# Side-chain swaps in a nanobody against ribosomal protein bS20

The target was small ribosomal subunit protein bS20: MANIKSAIKRVRVNNDSRLRNQALKSDLRTAVKHVETAVSNNDAATAKTALLTASSKIDKAAQSGVIHRNKANRQKSNLTKKVNSIGA

The starting nanobody, numbered sequentially rather than by an antibody scheme, was: EVQLVESGGGVVQPGGSLRLSCAASGFTFSINSMYWYRQAAGIERELIAYIASAGKANIVDSVKGRFTISRDNSENTMYLQMNSLRAEDTGLYYCATGTVGGLDQDDFYWGQGTLVTVSS

Here is the predicted structure of the unmutated complex.
């Protein structure tokens, strides 16, 4: 961990956390979009790879408290159903 | 292994410009947000900008209008264009990325930093 003079700049730490949460949510949306795009293109190989990445990001977001576990489970289930529908 | 290598730092006069680069490897650059932090002597490292994988930027108010963040996913590279530089912009500039889901600071990956000095 870098040497942080936290007593001097405590306010910046709070803003840092807010901006990083925004970035995490943006990353999650991007990963979900990649799954959905691959599904709409009927590209099963890309969709399966994208699903693994999206599932990992969803799990990390739930683990970190950014989203509730129940929302994470629903989101993963919905994406999995979409990917499994390719070629049906 | 994740590697981030910053370059482009240097000495510049007030009002001048610099363009920083961050070359990334060891992870899927195209789906991860990238961040620029800076650290001046005697103060804590501060986030100054991030850019999402689709290119949407968020820049802190203190440098908004003077700094522009961009990325080239085909080159695995992020950039920071710094214009109208001021003495207060002097510091060590780091690029960073989180791992999957990365709110945990222990999962953040950092470059070595590139030094920017704004001095008349």
């Amino acid at each position: 961990m870098a040497n942080i003079k936290s007593a001097i700049k405590r306010v910046r730490v709070n803003n840092d956390s807010r901006l990083r949460n925004q970035a995490l949510k943006s990353d999650l949306r991007t990963a979900v979009k990649h799954v959905e795009t691959a599904v709409s293109n009927n590209d099963a190989a890309t969709a399966k790879t994208a699903l693994l990445t999206a599932s990992s990001k969803i799990d990390k977001a739930a683990q970190s408290g950014v989203i509730h576990r129940n929302k994470a489970n629903r989101q993963k289930s919905n994406l999995t159903k979409k990917v499994n529908s390719i070629g049906a | 292994e994740v590697q981030l290598v910053e370059s482009g730092g240097g000495v510049v006069q007030p009002g001048g410009s610099l363009r920083l680069s961050c070359a990334a490897s060891g992870f899927t650059f195209s789906i991860n947000s990238m961040y620029w932090y800076r650290q001046a002597a005697g103060i804590e490292r501060e986030l100054i900008a991030y850019i999402a994988s689709a290119g949407k930027a968020n820049i802190v108010d203190s440098v908004k209008g003077r700094f522009t963040i961009s990325r080239d996913n085909s080159e695995n590279t992020m950039y920071l264009q710094m214009n109208s530089l001021r003495a207060e912009d002097t510091g060590l500039y780091y690029c960073a990325t989180g791992t999957v889901g990365g709110l945990d600071q222990d999962d953040f990956y950092w470059g070595q930093g590139t030094l920017v000095t704004v001095s008349s």

All structures and binding effects described here were predicted by computation, and none was measured at the bench.

## S53D/N58V

The paired CDR2 swaps S53D/N58V ranked worse than the starting nanobody. Neither sequence could be placed reliably on the target, so there were no contacts to explain the drop or to divide it between the swaps. The starting sequence remained the working design.

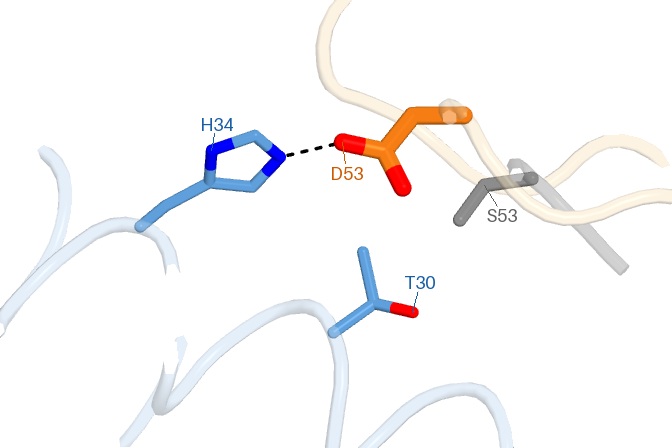
S53D is shown near target T30 and H34, with the old side chain in gray, the new one in orange and target residues in blue. In every panel, a dashed line is a polar contact in that particular model; the discussion ignores those that don't recur across predictions.

## V100D/G102S

With V100D/G102S in CDR3, the nanobody came out far ahead in the prediction, and this became the working design. The binder now took up a well-defined position on the target, although the new residues themselves made little contact: D100 just grazed target K60, and S102 had no consistent partner.

Trading a hydrophobic valine for a carboxylate plausibly suited the positive charge around target K57 and K60. Because the swaps arrived together, this comparison could not credit either one alone.

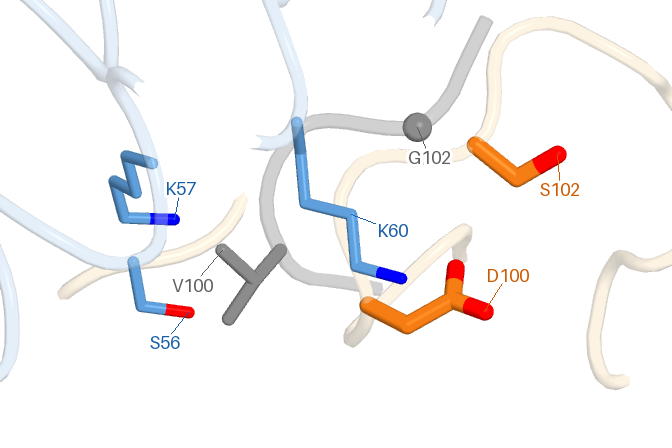
V100D/G102S is shown with target S56, K57 and K60.

## G101Y

Placing a tyrosine between those two CDR3 residues, G101Y, left the ranking about level. The glycine had only brushed target L24 and K60. The tyrosine lay against both, reached target K57 as well, and made a backbone hydrogen bond with target S64.

Elsewhere, binder E44 gained packing against target K9, while binder N32 lost its hydrogen bond to target K57. Gains and losses may have cancelled; in any case, the extra contact brought no predicted advantage, and the working design kept G101.

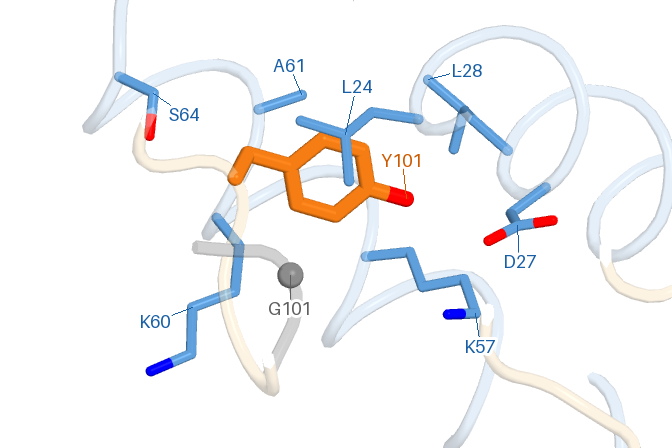
G101Y is shown among target residues including L24, K57, K60 and S64.

## Y50D/S53M

The design carrying Y50D/S53M in CDR2 ranked far worse and had no dependable placement on the target. In the working design, binder Y50 had rested on target L19, Q22 and A23 and hydrogen-bonded to Q22. Binder S53 had held target D27 through both backbone and side-chain hydrogen bonds.

Aspartate would put a charge on a largely nonpolar patch of helix, and methionine would replace a hydroxyl with bulk that could not donate a hydrogen bond. Either change, or both, might have caused the fall.

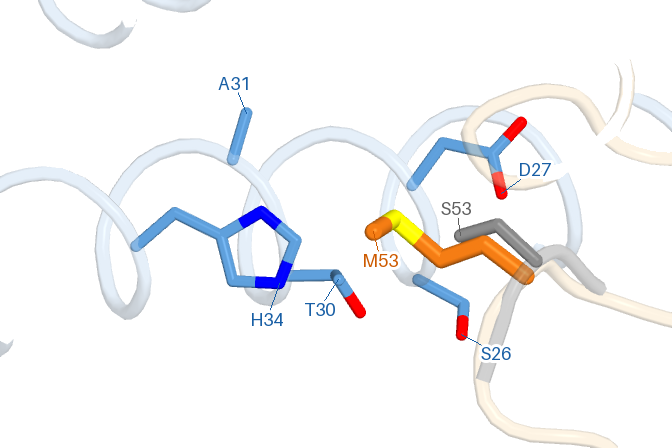
S53M is shown near target S26, D27, T30 and H34, with the variant laid onto the earlier design's pose.

## Y50A/G101E

Combining Y50A in CDR2 with G101E in CDR3 came out roughly even with the working design, and the pair was not kept. A50 made only glancing contact with target L19 and A23, and the hydrogen bond to target Q22 was gone. E101 just reached target K60.

The binder also lost the packing of I31 and the hydrogen bond of N32 with target K57, along with the packing of Y35 on target A23. The contacts did not explain why the ranking held. The result did suggest that the Y50 ring was dispensable, at least alongside E101.

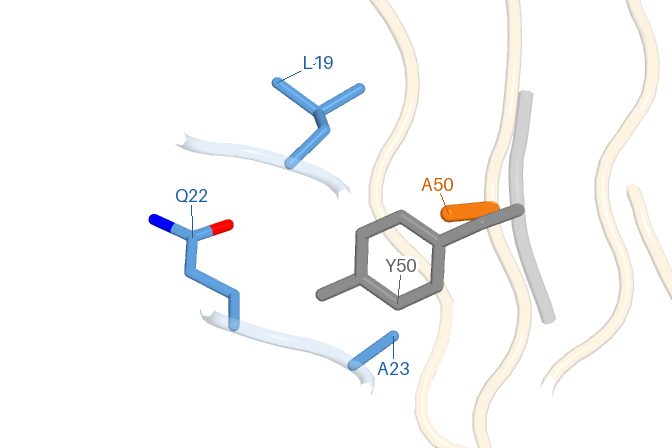
Y50A is shown against target L19, Q22 and A23.

## S33L

A single CDR1 swap, S33L, put the design far behind in the prediction. Binder S33 had hydrogen-bonded to the backbone of target A23 and had engaged target D27 with both its backbone and its side chain. With leucine there, the model no longer settled on a binding arrangement. The likely reason was that a small hydroxyl fitted closely against this helix, whereas leucine needed more room and offered no side-chain hydrogen bond.

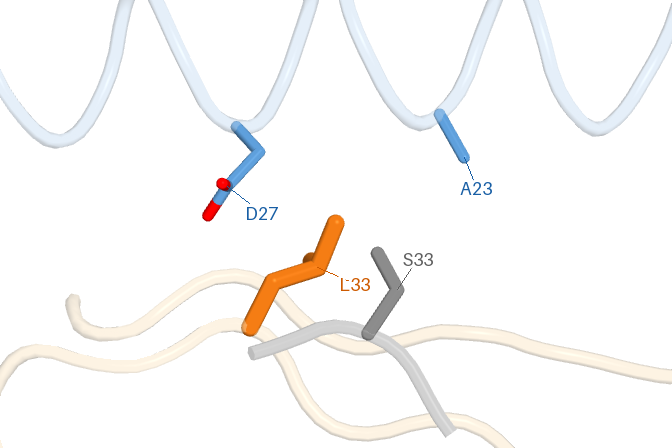
S33L is shown beside target A23 and D27.

## G101D

G101D in CDR3 ranked worse than the working design. The light contacts of glycine with target L24 and K60 disappeared, the aspartate found no lasting partner, and the binder shifted on the target. Binder T99 and Q105 gained backbone hydrogen bonds to target K60 and R20, respectively.

Against that, binder L103 lost its backbone hydrogen bond to target R20 and its packing on target L24, and binder Y35 came off target A23. Those losses probably outweighed the gains. Nearby target lysines were evidently not enough to make an acid useful at this position.

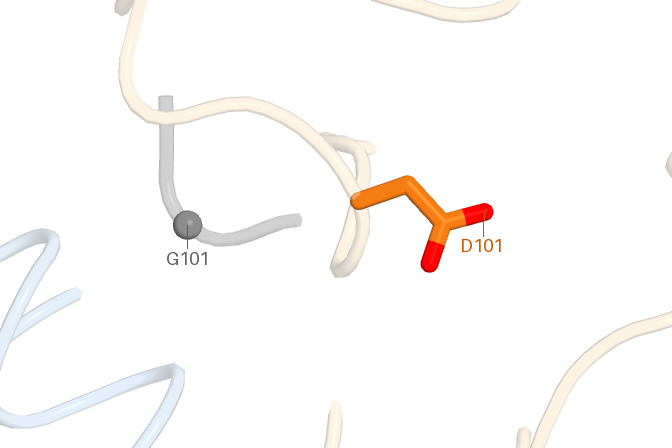
G101D is shown with the old binder laid onto the new pose and no target residue close enough to be drawn.

## Y50A/Q105P

Y50A/Q105P, spanning CDR2 and CDR3, ranked about the same as the working design and was not carried forward. Of the tyrosine's contacts, A50 retained only a light touch on target L19. P105 leaned against target R20, to which the glutamine had hydrogen-bonded.

Binder I31 and N32 again lost contacts with target K57, as did binder Y35 with target A23. Since both Y50A designs shared these losses, the alanine was their probable source. The proline's packing may have made up for the missing glutamine bond, but that swap was never tested alone.

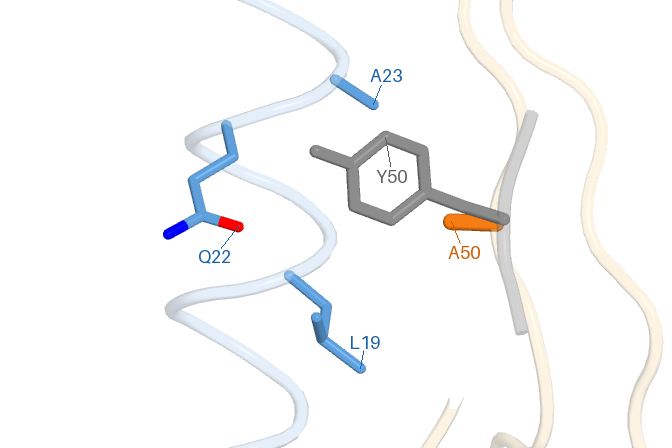
Y50A is shown with target L19, Q22 and A23 alongside.

## G101I

The CDR3 swap G101I came out ahead in the prediction and joined V100D/G102S in the working design. The isoleucine itself only skimmed target Q63, in place of the glycine's slight contacts with target L24 and K60.

The gains lay elsewhere. Binder A54 settled against target T30, while target K60 picked up a backbone hydrogen bond from binder T99 and packing from binder L103. Binder I31 gave up its packing on target K57. A β-branched residue restricts the backbone much more than glycine does, so isoleucine may have favored a loop shape that presented its neighbors better, a benefit not seen with tyrosine or the acids.

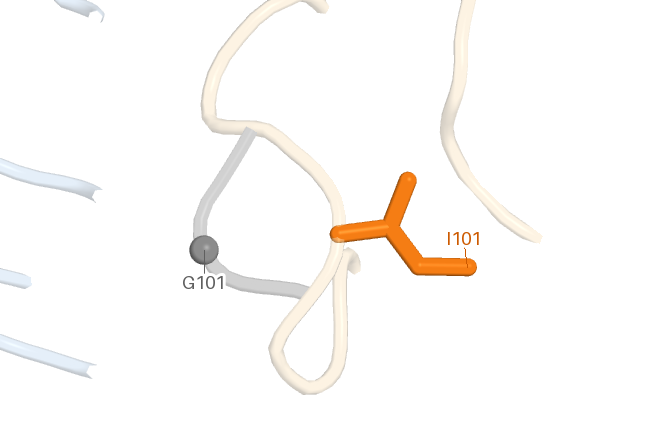
G101I is shown with the old binder laid onto the new pose, without any target residue near enough to draw.

## Q105H

Against this updated working design, Q105H in CDR3 ranked far worse. The glutamine had hydrogen-bonded to target R20, and the histidine variant could not be positioned with any certainty. Loss of that bond seemed an incomplete explanation, because proline had been tolerated here in an earlier background, together with Y50A. The imidazole may instead have fitted poorly around target R20, which binder Y35, Y37, L103 and F108 also contacted.

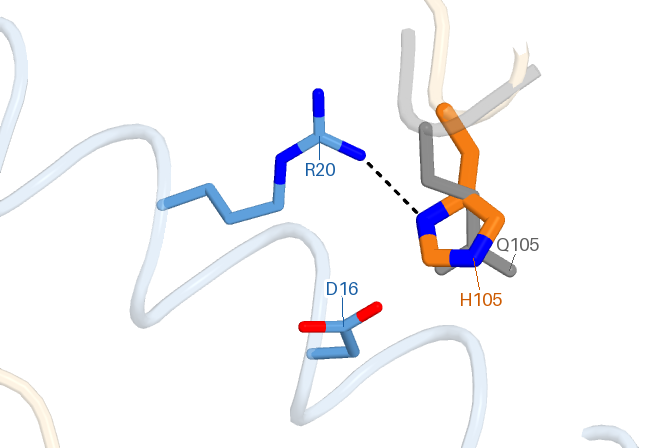
Q105H is shown near target D16 and R20.

## S102Y

Enlarging a CDR3 serine with S102Y left the design far behind in the prediction. In the working design, S102 made only marginal contact with target K60, yet the tyrosine variant yielded no trustworthy complex. The ring may have crowded the target or distorted the loop next to binder L103. A residue with little contact of its own was therefore not necessarily free to change.

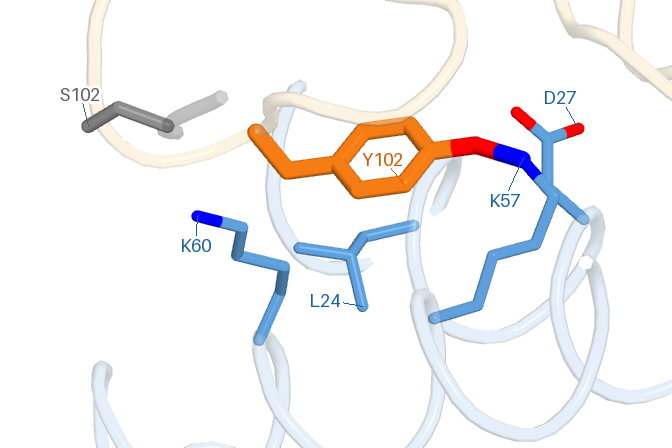
S102Y is shown with target L24, D27, K57 and K60.

## D100S

The design with D100S in CDR3 ranked far worse. With I101 in place, binder D100 had formed a salt bridge to target K57, whereas serine merely brushed target S56 and K57. The contacts that had arrived with G101I also vanished: binder A54 with target T30, and binder T99 and L103 with target K60.

This swap isolated the aspartate and showed that a small polar side chain was no substitute. Its charge pair probably helped anchor the loop and, through it, the wider interface.

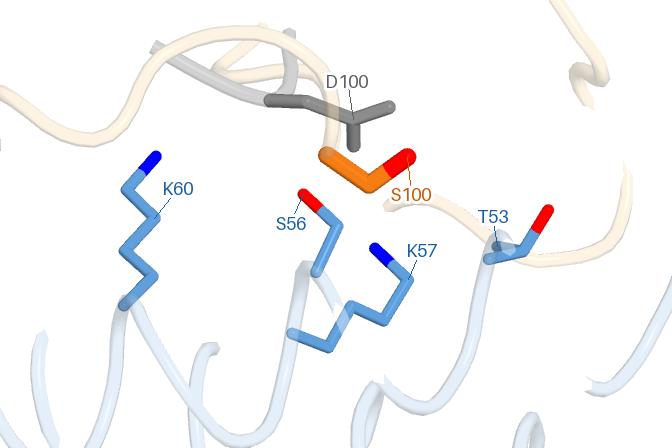
D100S is shown beside target T53, S56, K57 and K60.

## Y50V/A52T

Two β-branched residues in CDR2, Y50V/A52T, sent the design far down the ranking. V50 kept only faint contact with target L19 and A23. T52 pressed against target A23 and S26, where alanine had sat lightly beside those residues and target D27.

Target T30 gained packing from binder I31 and S53, plus a hydrogen bond from S53, but lost binder A54. Also lost were the backbone hydrogen bond from binder I31 to target K57 and the hydrogen bond from binder Y37 to target R20. Since alanine had been tolerated at position 50, added bulk at 52 was the likelier cause, although the pair did not separate the two.

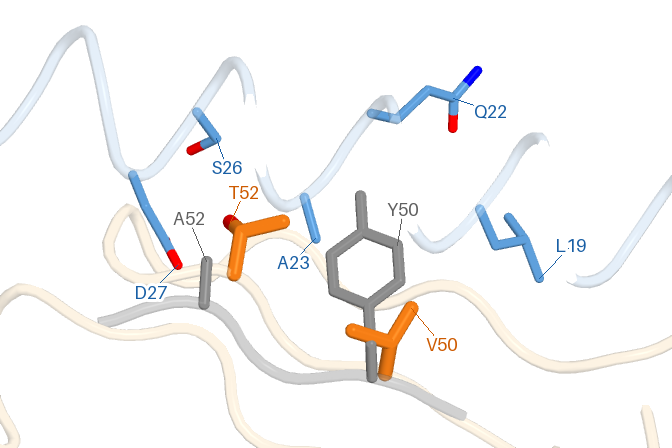
Y50V/A52T is shown along target L19, Q22, A23, S26 and D27.

## A52M

On its own, A52M in CDR2 came out far behind the working design in the prediction. The alanine had been just within reach of target A23, S26 and D27, and with methionine no clear binding mode emerged. That light contact probably marked a tight space, where a long side chain would push the helix away from binder S33 and S53.

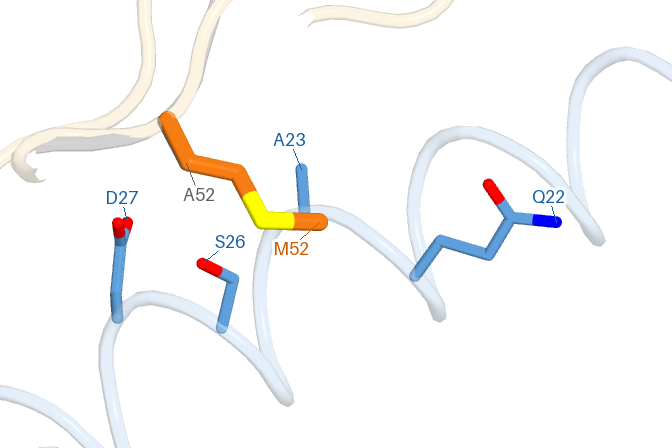
A52M is shown near target Q22, A23, S26 and D27, with the variant laid onto the earlier design's pose.

## S33D

S33D in CDR1 also ranked far worse. The serine's hydrogen bonds to target D27 and the backbone of target A23 gave way to a complex too uncertain to interpret. Aspartate is polar, but it cannot normally donate a side-chain hydrogen bond, and it would have faced the like charge of target D27. Taken with S33L, this pointed to a need for a small, neutral donor.

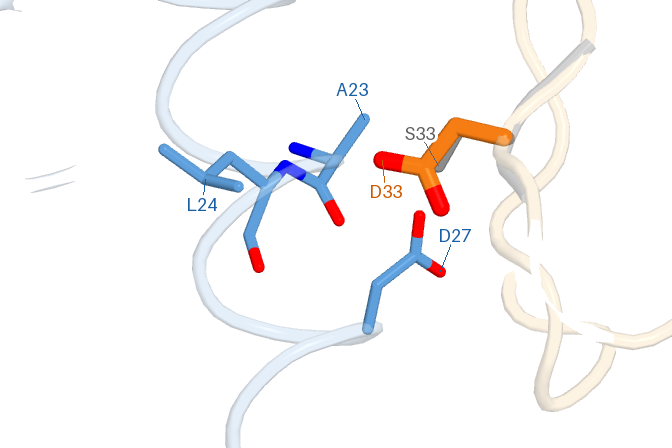
S33D is shown near target A23, L24 and D27, with the variant laid onto the earlier design's pose.

## A52K

Introducing lysine into CDR2 with A52K put the design far behind in the prediction. Where alanine had fitted beside target A23, S26 and D27, the lysine variant found no convincing placement. A positive charge might have been expected to suit target D27, but the similar result with neutral methionine suggested that size was the overriding problem.

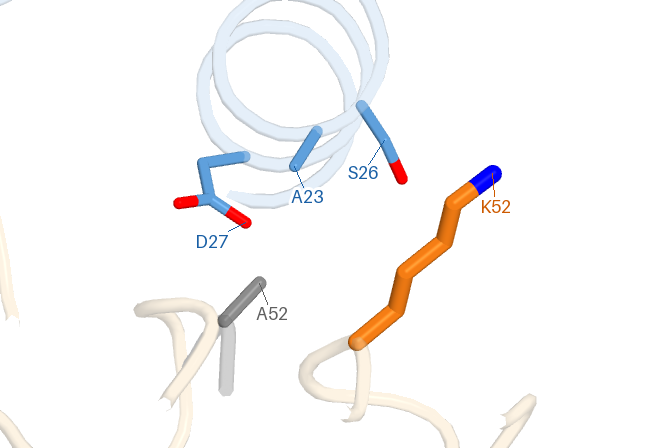
A52K is shown with target A23, S26 and D27.

## V100D/G101I/G102S and what the predictions favored

The best design overall carried V100D/G101I/G102S: EVQLVESGGGVVQPGGSLRLSCAASGFTFSINSMYWYRQAAGIERELIAYIASAGKANIVDSVKGRFTISRDNSENTMYLQMNSLRAEDTGLYYCATGTDISLDQDDFYWGQGTLVTVSS

It ranked far better than the starting nanobody, although its modelled interface was only moderately certain.

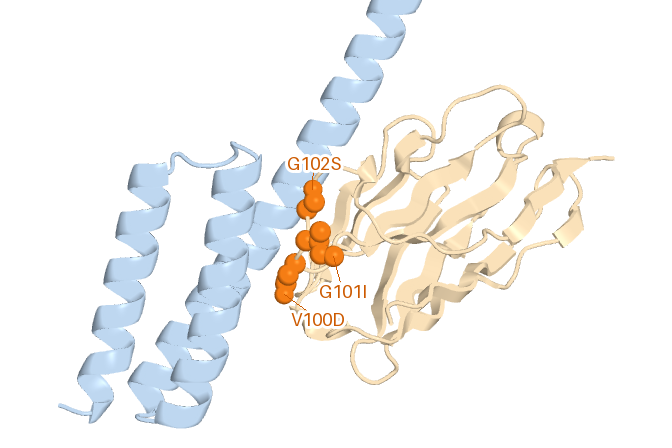
The whole final complex is shown with the target in pale blue, the binder in pale orange and the side chains that differ from the start as orange spheres.

In CDR3, the predictions favored an acid at binder position 100 to pair with target K57, followed by isoleucine at 101 and a small residue such as serine at 102. Binder L103 supplied broad packing across target R20, N21, L24, K60 and S64. Target R20 was a focus of the interface, taking hydrogen bonds from binder Y37, Q105 and the L103 backbone, and packing from binder Y35 and F108.

Opposite target A23 and D27, the preference was for small side chains: hydrogen-bonding serines at binder 33 and 53, and alanine at 52. The case for S53 was weaker, since it was only changed in pairs. Binder Y50 covered target L19, Q22 and A23, but could give way to alanine in the combinations tried. In the framework, binder E44 formed salt bridges with target K9 and R12, and binder L47 lay on target D16 and L19, though no swap tested either.

The predictions argued against bulk at binder 33, 52 or 102, aspartate at 33 or 101, histidine at 105, and removal of the charge at 100. They favored a binder that kept its side chains small where the target helix came closest and placed its charges where they had a definite partner.